# Mutating a nanobody against Cmr5

The starting design was a 121-residue nanobody (VHH) set against a mostly helical surface of Cmr5, a bacterial protein associated with type III-B CRISPR systems.

Target sequence: MSRSLDQEASAFAWGRVQQQNGGNPGDEYVSIAKAAPSMIMSNGLMQTLAFYQAKGKPIRADITTWLGHRMGKELPAGNGKGADQNVAMGKGEDFRIVMSFLQNASSEQYMRATEEALTVLKWIRHFAAALKKGG

Starting nanobody: QVQLVESGGGLVQAGGSLRLSCAASGFTFSISIIHWYRQAPGKEREWVAAIIILSGRTHYADSVKGRFTISRDNAKNTVYLQMNSLKPEDTAVYYCNVKDFGSSPTVQDYWGQGTQVTVSA

Backbone model:
Amino acid sequence: MSRSLDQEASAFAWGRVQQQNGGNPGDEYVSIAKAAPSMIMSNGLMQTLAFYQAKGKPIRADITTWLGHRMGKELPAGNGKGADQNVAMGKGEDFRIVMSFLQNASSEQYMRATEEALTVLKWIRHFAAALKKGG
Amino acid sequence: QVQLVESGGGLVQAGGSLRLSCAASGFTFSISIIHWYRQAPGKEREWVAAIIILSGRTHYADSVKGRFTISRDNAKNTVYLQMNSLKPEDTAVYYCNVKDFGSSPTVQDYWGQGTQVTVSA
Repeated sequence: MSRSLDQEASAFAWGRVQQQNGGNPGDEYVSIAKAAPSMIMSNGLMQTLAFYQAKGKPIRADITTWLGHRMGKELPAGNGKGADQNVAMGKGEDFRIVMSFLQNASSEQYMRATEEALTVLKWIRHFAAALKKGG
Repeated sequence: QVQLVESGGGLVQAGGSLRLSCAASGFTFSISIIHWYRQAPGKEREWVAAIIILSGRTHYADSVKGRFTISRDNAKNTVYLQMNSLKPEDTAVYYCNVKDFGSSPTVQDYWGQGTQVTVSA
């Protein structure tokens, strides 16, 4: 019996938040997790990912790893073996692979990627706030 | 209780225009993405257009780009789909969909009941 999208997103988000400072995420991570959905809605997914990459924020890898997990089969044509696995595992090239995908995505693919990012960010925000000090 | 009500469908000749409305109640748009989908008999549901409420950015399927325009009236809590240069292949039930990423712990995914658009040759 396969998990629902909500179960998959929540399980993934729990794992990512648990990686933050031994499961006790700091104030900055919590603040960014709260702000990220609005930044995506205002500035777009690509601009938001580029911003967090430039600032070295871990939330960027949370988003791109999730997108690799959810949309890996749609990653750009000509990817070498393991492109979707590299993104799903957050290995080195995940930012470039996801950005290349988004740059060439159809409007429908771009909107789906945006919604997948927003979906996981609701769970990350919820868990990060809860584990910080009960919210 | 959240409700989405589509209206504005009908019968029109090829080349004609219609404007669909999607009015939301029990819900105020915030961190929301509003979509139009359509489904012709015996076919899979097809994505048509989207508007990101916060920014007003719009996106369109290739099959409707240049002919359809999605817009919003936040004061009326309503989204519109202006459909111009209609073709028989645009015949379908059109559905409004709201995905809300705002205050709820989970993503809220609301669908209207649909409005029929029929384009005759």

Numbering runs sequentially along each chain and follows no antibody scheme. All structures came from modelling, and all binding effects were predicted from the modelled interfaces, not measured.

The binder's CDR1 and CDR2 gathered around target Met41 and Met111, with His35 hydrogen-bonded to target Glu115. Framework residues Trp47 and Tyr60 met target Ser107. CDR3 lay along the target from Glu115 to Arg125, its backbone hydrogen-bonded to Lys122 and Arg125.

Each variant was made from the parent sequence, the best design up to that point, and replaced it only if predicted to bind better.

## V107G

Binder Val107, in CDR3, packed against target Thr119 and Lys122. The binder bearing V107G was predicted to underperform the parent sequence by a wide margin. Glycine only grazed target Asp6 and Lys122. Removing the branched side chain probably cost both nonpolar packing and loop stiffness.

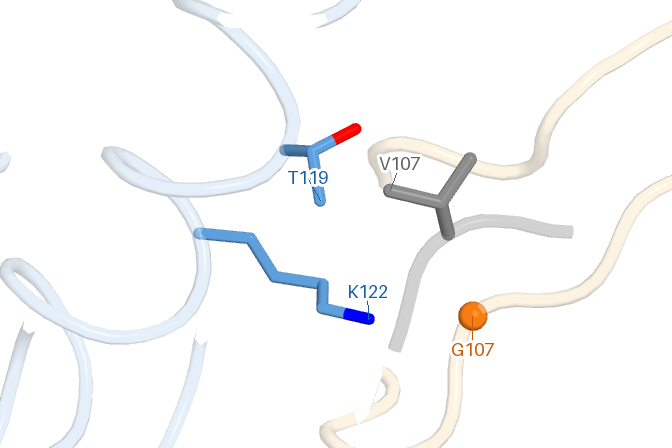
V107G beside target Thr119 and Lys122, with the old side chain gray, the new one orange and target residues blue, as in all close-ups. Dashes in these pictures mark polar contacts in a single prediction; the discussion ignores those that don't recur across predictions.

## H35F/A50D/L54A

His35 in CDR1 hydrogen-bonded to target Glu115, while Ala50 and Leu54 in CDR2 touched target Met111 and Met41, respectively. Owing to H35F/A50D/L54A, the complex was predicted to weaken greatly. No reliable pose emerged. A lost hydrogen bond, a charge beside methionine and a shortened hydrophobic side chain were all plausible causes.

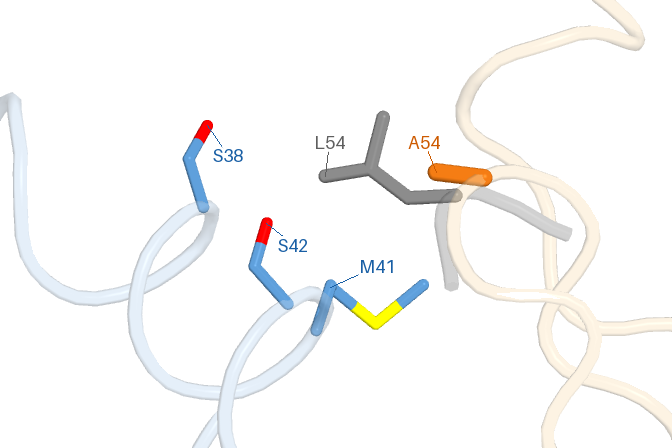
L54A overlaid on the parent's pose, near target Ser38, Met41 and Ser42.

## I52K/S103F/P105W

Ile52 in CDR2 lay against target Met41 and Met111, whereas Ser103 and Pro105 in CDR3 just brushed target Lys122. Predicted binding after I52K/S103F/P105W was far weaker. The model could not place this variant with confidence. Lysine may have suited the methionines poorly, or the aromatic rings may have disturbed CDR3.

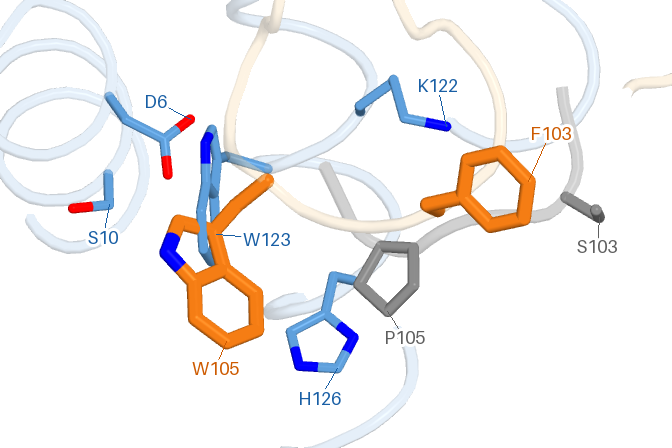
P105W and S103F overlaid on the parent's pose, near target Asp6, Lys122, Trp123 and His126.

## S55T/F101T/S103T

Ser55 in CDR2 hydrogen-bonded to the backbone of target Met41 and touched Ser42. In CDR3, Phe101 covered target Glu115, Leu118, Thr119 and Lys122, and Ser103 skimmed Lys122. Compared with the parent sequence, S55T/F101T/S103T produced much looser predicted binding. The pose was uncertain. Loss of the broad phenylalanine ring was a likely contributor, though it was not tested alone.

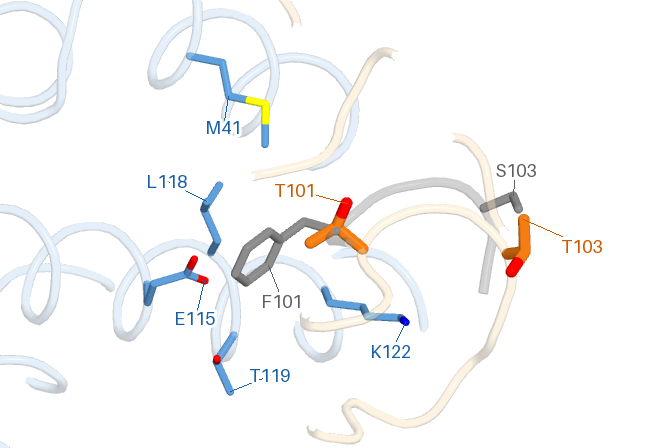
F101T and S103T with target Met41, Glu115, Leu118, Thr119 and Lys122.

## S55G

This mutation removed the Ser55 side chain, which sat against target Met41 and Ser42. The interaction made by the S55G variant was predicted to keep roughly the strength of the parent sequence. Glycine made no lasting contact, but binder Arg57 picked up a hydrogen bond to the backbone of target Met41, which may have compensated. Serine was retained.

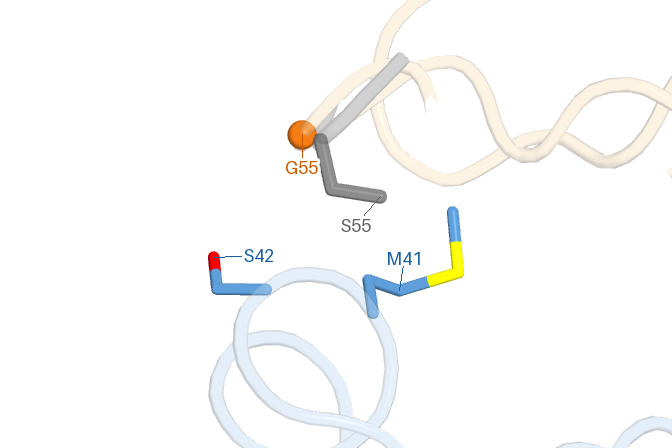
S55G beside target Met41 and Ser42.

## H35W

Here the hydrogen bond partner of target Glu115, binder His35, alone became tryptophan. The binder bearing H35W fell far short of the parent sequence in the predictions. Tryptophan rested on Glu115 without bonding to it. Binder Phe101 lost Glu115 and reached target Met41, and Pro105 met target His126. Ser55 lost its packing on target Ser42, and Tyr60 its backbone bond to target Ser107. The larger ring seemed to shift the binder as well as forfeit a polar contact.

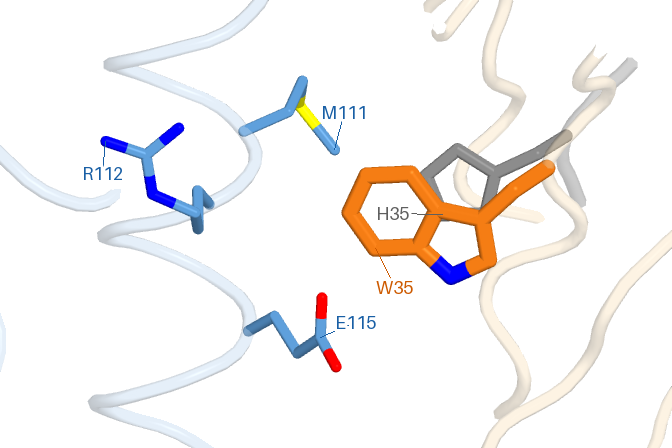
H35W with target Met111, Arg112 and Glu115.

## I31M

Ile31 in CDR1 packed against target Met41. With I31M, the modelled complex strengthened, and this variant became the parent sequence. Methionine touched the same residue, so the contacts did not explain the gain. Its longer, flexible side chain may simply have fitted the surface better.

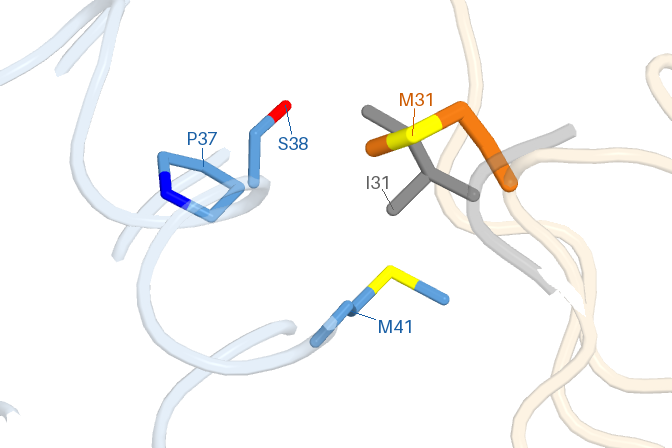
I31M beside target Pro37, Ser38 and Met41.

## S55F/S104D/V107Q

Ser55 bonded to the backbone of target Met41. In CDR3, the Ser104 backbone bonded to target Lys122, and Val107 packed on Thr119 and Lys122 of the target. Binding after S55F/S104D/V107Q was computed to be much weaker. Phe55 lay on target Met41 and Ser42 without the hydrogen bond, while Asp104 and Gln107 hardly reached Lys122. Binder Asp100 gained a backbone bond to Lys122, and Phe101 gained packing on target Met41 and Thr119. These apparently did not offset the losses, and the added negative charge formed no salt bridge with the lysine.

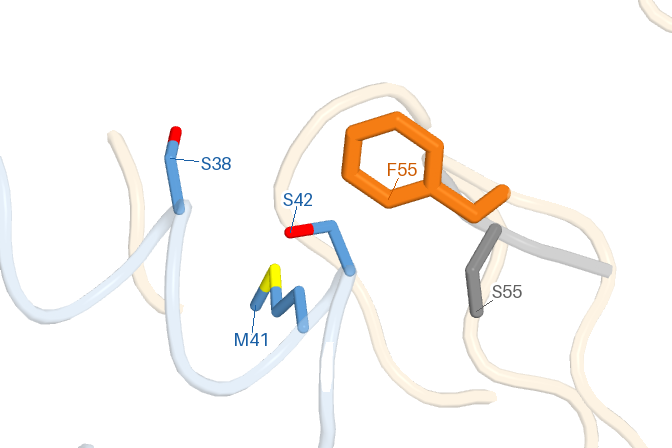
S55F with target Ser38, Met41 and Ser42.

## I52L/I53V/S104A

Ile52 touched target Met41 and Met111, its CDR2 neighbor Ile53 had no stable contact, and Ser104 bonded through its backbone to target Lys122. Relative to the parent sequence, I52L/I53V/S104A gave tighter predicted binding, and all three mutations were carried forward. Leu52 kept both methionines, Val53 grazed Met41, and Ala104 kept the backbone bond, which needs no hydroxyl. The gain came despite a lost salt bridge between binder Lys99 and target Glu115. Leucine may have fitted the methionines better, but no mutation could be credited alone.

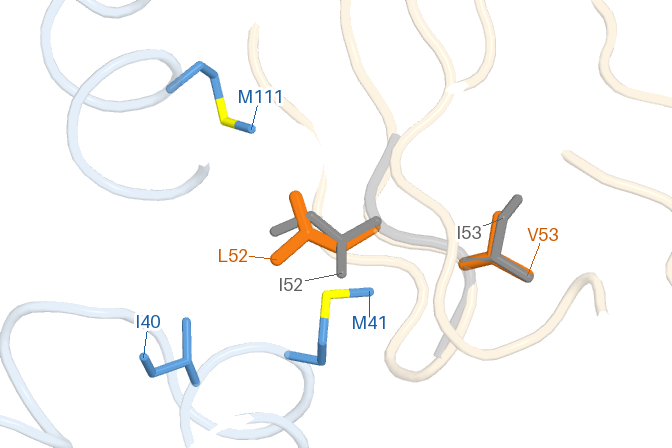
I52L and I53V with target Ile40, Met41 and Met111.

## I33T

Ile33 in CDR1 packed against target Met41 and Met111. The interaction made by the I33T variant lost predicted strength against the parent sequence. Threonine kept Met111 and hydrogen-bonded to target Glu115, but let go of Met41. The Lys99 salt bridge returned, and a backbone bond to target Lys122 passed from binder Gly102 to Phe101. Nonpolar cover of Met41 appeared to be worth more than the added polar contacts.

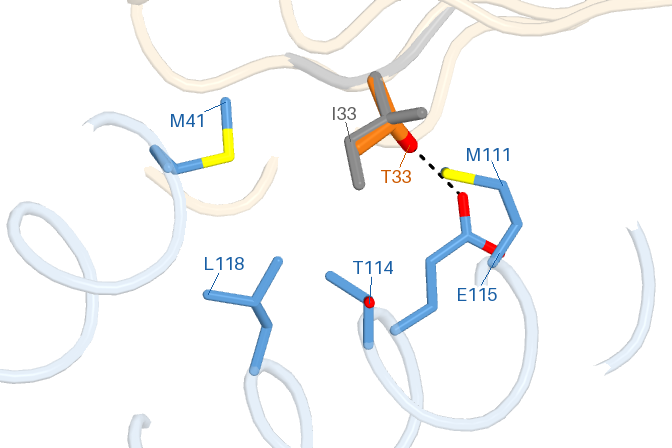
I33T with target Met41, Met111, Thr114, Glu115 and Leu118.

## A50M/S55Q/R57T

In CDR2, Ala50 touched target Met111, Ser55 bonded to the backbone of target Met41, and Arg57 leaned on target Asn43. The binder bearing A50M/S55Q/R57T was predicted to perform far below the parent sequence. No dependable pose was found. Larger side chains at 50 and 55 may have crowded the interface, though shortening Arg57 could also have mattered.

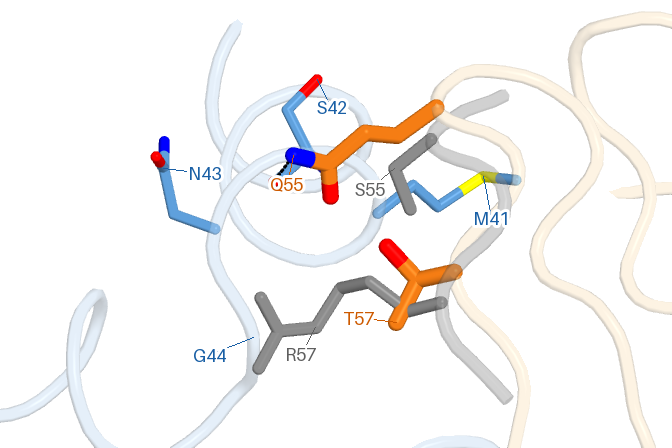
S55Q and R57T with target Met41, Ser42, Asn43 and Gly44.

## R57N/G102P/T106V

Arg57 rested on target Asn43. In CDR3, the Gly102 backbone bonded to target Lys122, and Thr106 packed against target Asp6 and Trp123. Owing to R57N/G102P/T106V, the modelled complex weakened. Asn57 only brushed target Ser42, Pro102 held no steady contact, and Val106 kept Asp6 but lost Trp123. Binder His35 gained packing on target Met111 and Glu115, and Leu54 moved from target Ser38 to Ser42. Proline may have bent the loop away from Lys122, but each mutated position had given up a contact.

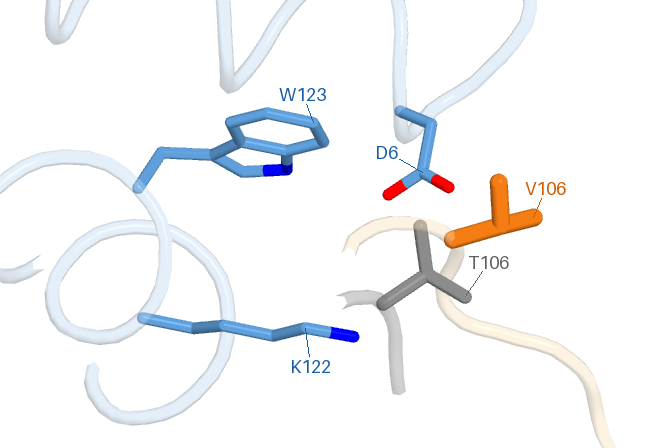
T106V with target Asp6, Lys122 and Trp123.

## L52G

Leu52 in CDR2 lay against target Met41 and Met111. Predicted binding after L52G was much weaker. The variant had no trustworthy pose. This single change suggested that the interface relied on hydrophobic bulk here, although glycine could also have loosened the loop.

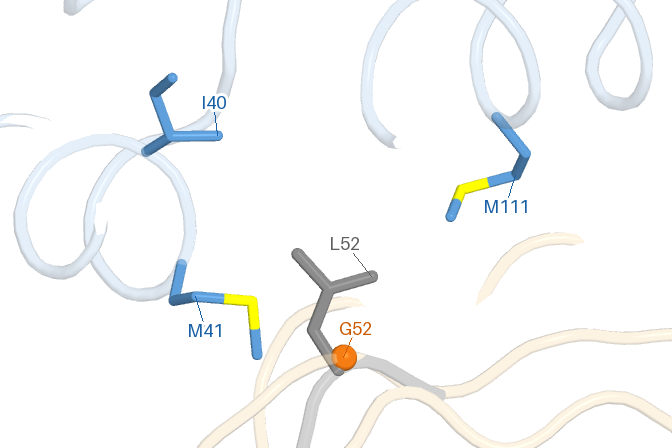
L52G overlaid on the parent's pose, near target Ile40, Met41 and Met111.

## I33H/A50V/F101L

Ile33 touched target Met41 and Met111, Ala50 touched Met111, and Phe101 covered target Glu115 and Leu118. Against the parent sequence, I33H/A50V/F101L produced far looser binding in the predictions. The placement was too uncertain to read contacts from. A polar ring at 33, extra bulk at 50 or the missing aromatic ring at 101 could each have spoiled the fit.

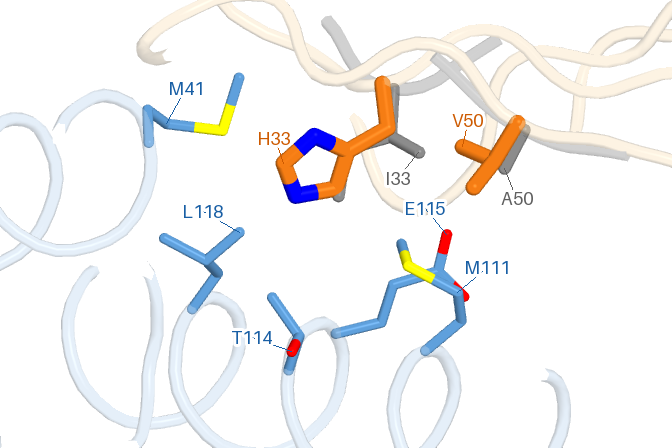
I33H and A50V overlaid on the parent's pose, near target Met41, Met111, Thr114, Glu115 and Leu118.

## L52M/L54F/T106S

Leu52 contacted target Met41 and Met111, Leu54 contacted target Ser38 and Met41, and Thr106 contacted target Asp6 and Trp123. The interaction made by the L52M/L54F/T106S variant was predicted to lose strength against the parent sequence. Met52 and Phe54 each kept only Met41, and Ser106 merely skimmed target Asp6 and Lys122. The CDR2 replacements were still hydrophobic, so shape may have mattered, as may threonine's lost methyl group.

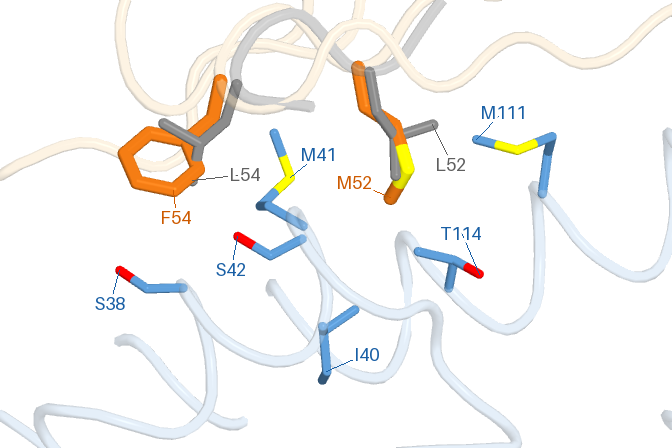
L52M and L54F with target Ser38, Ile40, Met41, Ser42, Met111 and Thr114.

## M31L/H59M/A104L

Met31 packed against target Pro37, Ser38 and Met41. His59 in CDR2 lay on target Tyr110 and Met111, and the Ala104 backbone bonded to target Lys122. The binder bearing M31L/H59M/A104L was predicted to underperform the parent sequence. Leu31 and Leu104 preserved their predecessors' contacts, but Met59 lost Tyr110. Binder Ile33, Ala50 and Leu52 all lost target Met111, while His35 gained it and Phe101 gained target Lys122. Thinner packing around Met111 was the likeliest explanation, though the responsible mutation was unclear.

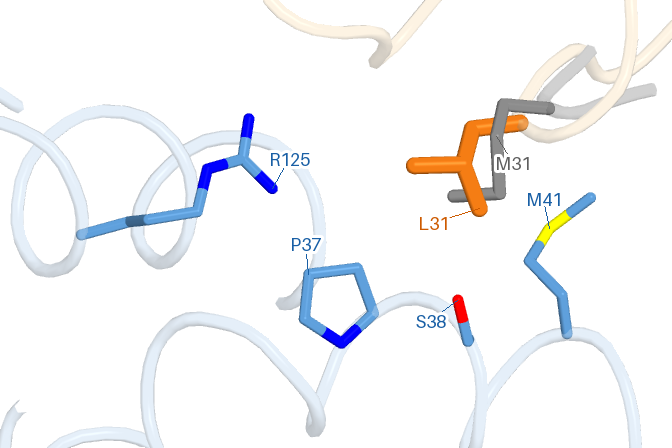
M31L with target Pro37, Ser38, Met41 and Arg125.

## R57K

Arg57 in CDR2 packed against target Asn43. With R57K, the complex was predicted to hold about as well as before. Lysine made the same contact, suggesting that another long, basic side chain could serve here. Arginine was retained.

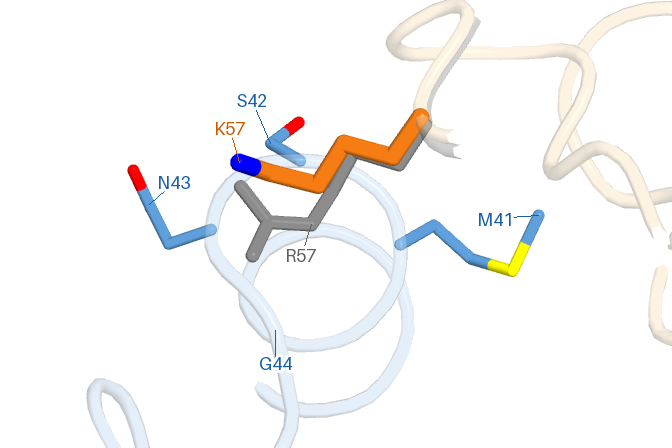
R57K with target Met41, Ser42, Asn43 and Gly44.

## The final design

The best design carried I31M/I52L/I53V/S104A. It was predicted to bind far better than the starting nanobody, and its interface was modelled with confidence.

Final nanobody: QVQLVESGGGLVQAGGSLRLSCAASGFTFSMSIIHWYRQAPGKEREWVAAILVLSGRTHYADSVKGRFTISRDNAKNTVYLQMNSLKPEDTAVYYCNVKDFGSAPTVQDYWGQGTQVTVSA

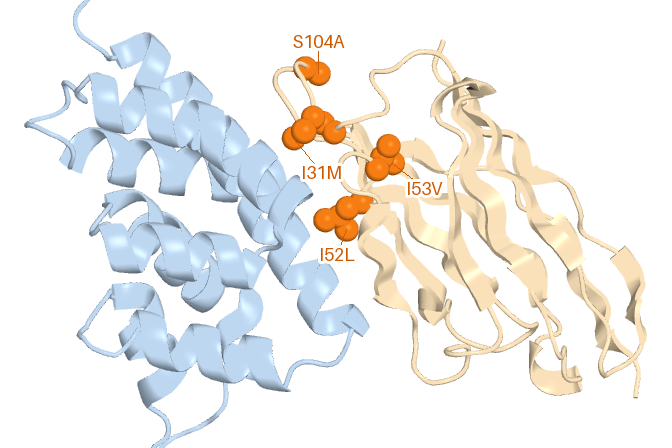
The final complex, with the target pale blue, the binder pale orange and the side chains that differ from the start as orange spheres.

## What the predictions favored against Cmr5

The predictions favored close, nonpolar packing around target Met41 and Met111. The binder supplied it with methionine at 31, isoleucine at 33 and leucine at 52 and 54, supported by Trp47, Ala50 and His59. Threonine at 33 and glycine at 52 were each unfavorable alone. Larger residues at 50 appeared only in poorly performing combinations, so the case for keeping it small was tentative.

Target Glu115 was best served by the hydrogen bond from binder His35, and both larger or less polar rings tried there appeared in much poorer variants. Along the same helix, the predictions favored a branched, nonpolar Val107 against target Thr119. They were also consistent with keeping Phe101 over target Leu118, Thr106 against target Trp123, and the backbone bonds from Gly102 and Ala104 to target Lys122, though none of these was tested alone.

There was some latitude near target Ser42 and Asn43, where binder position 55 accepted serine or glycine and 57 accepted arginine or lysine. Overall, the predictions favored modest changes in hydrophobic shape, and disfavored stripping away packed side chains, adding bulk at 35, or trading cover of the target's methionines for extra polar contacts.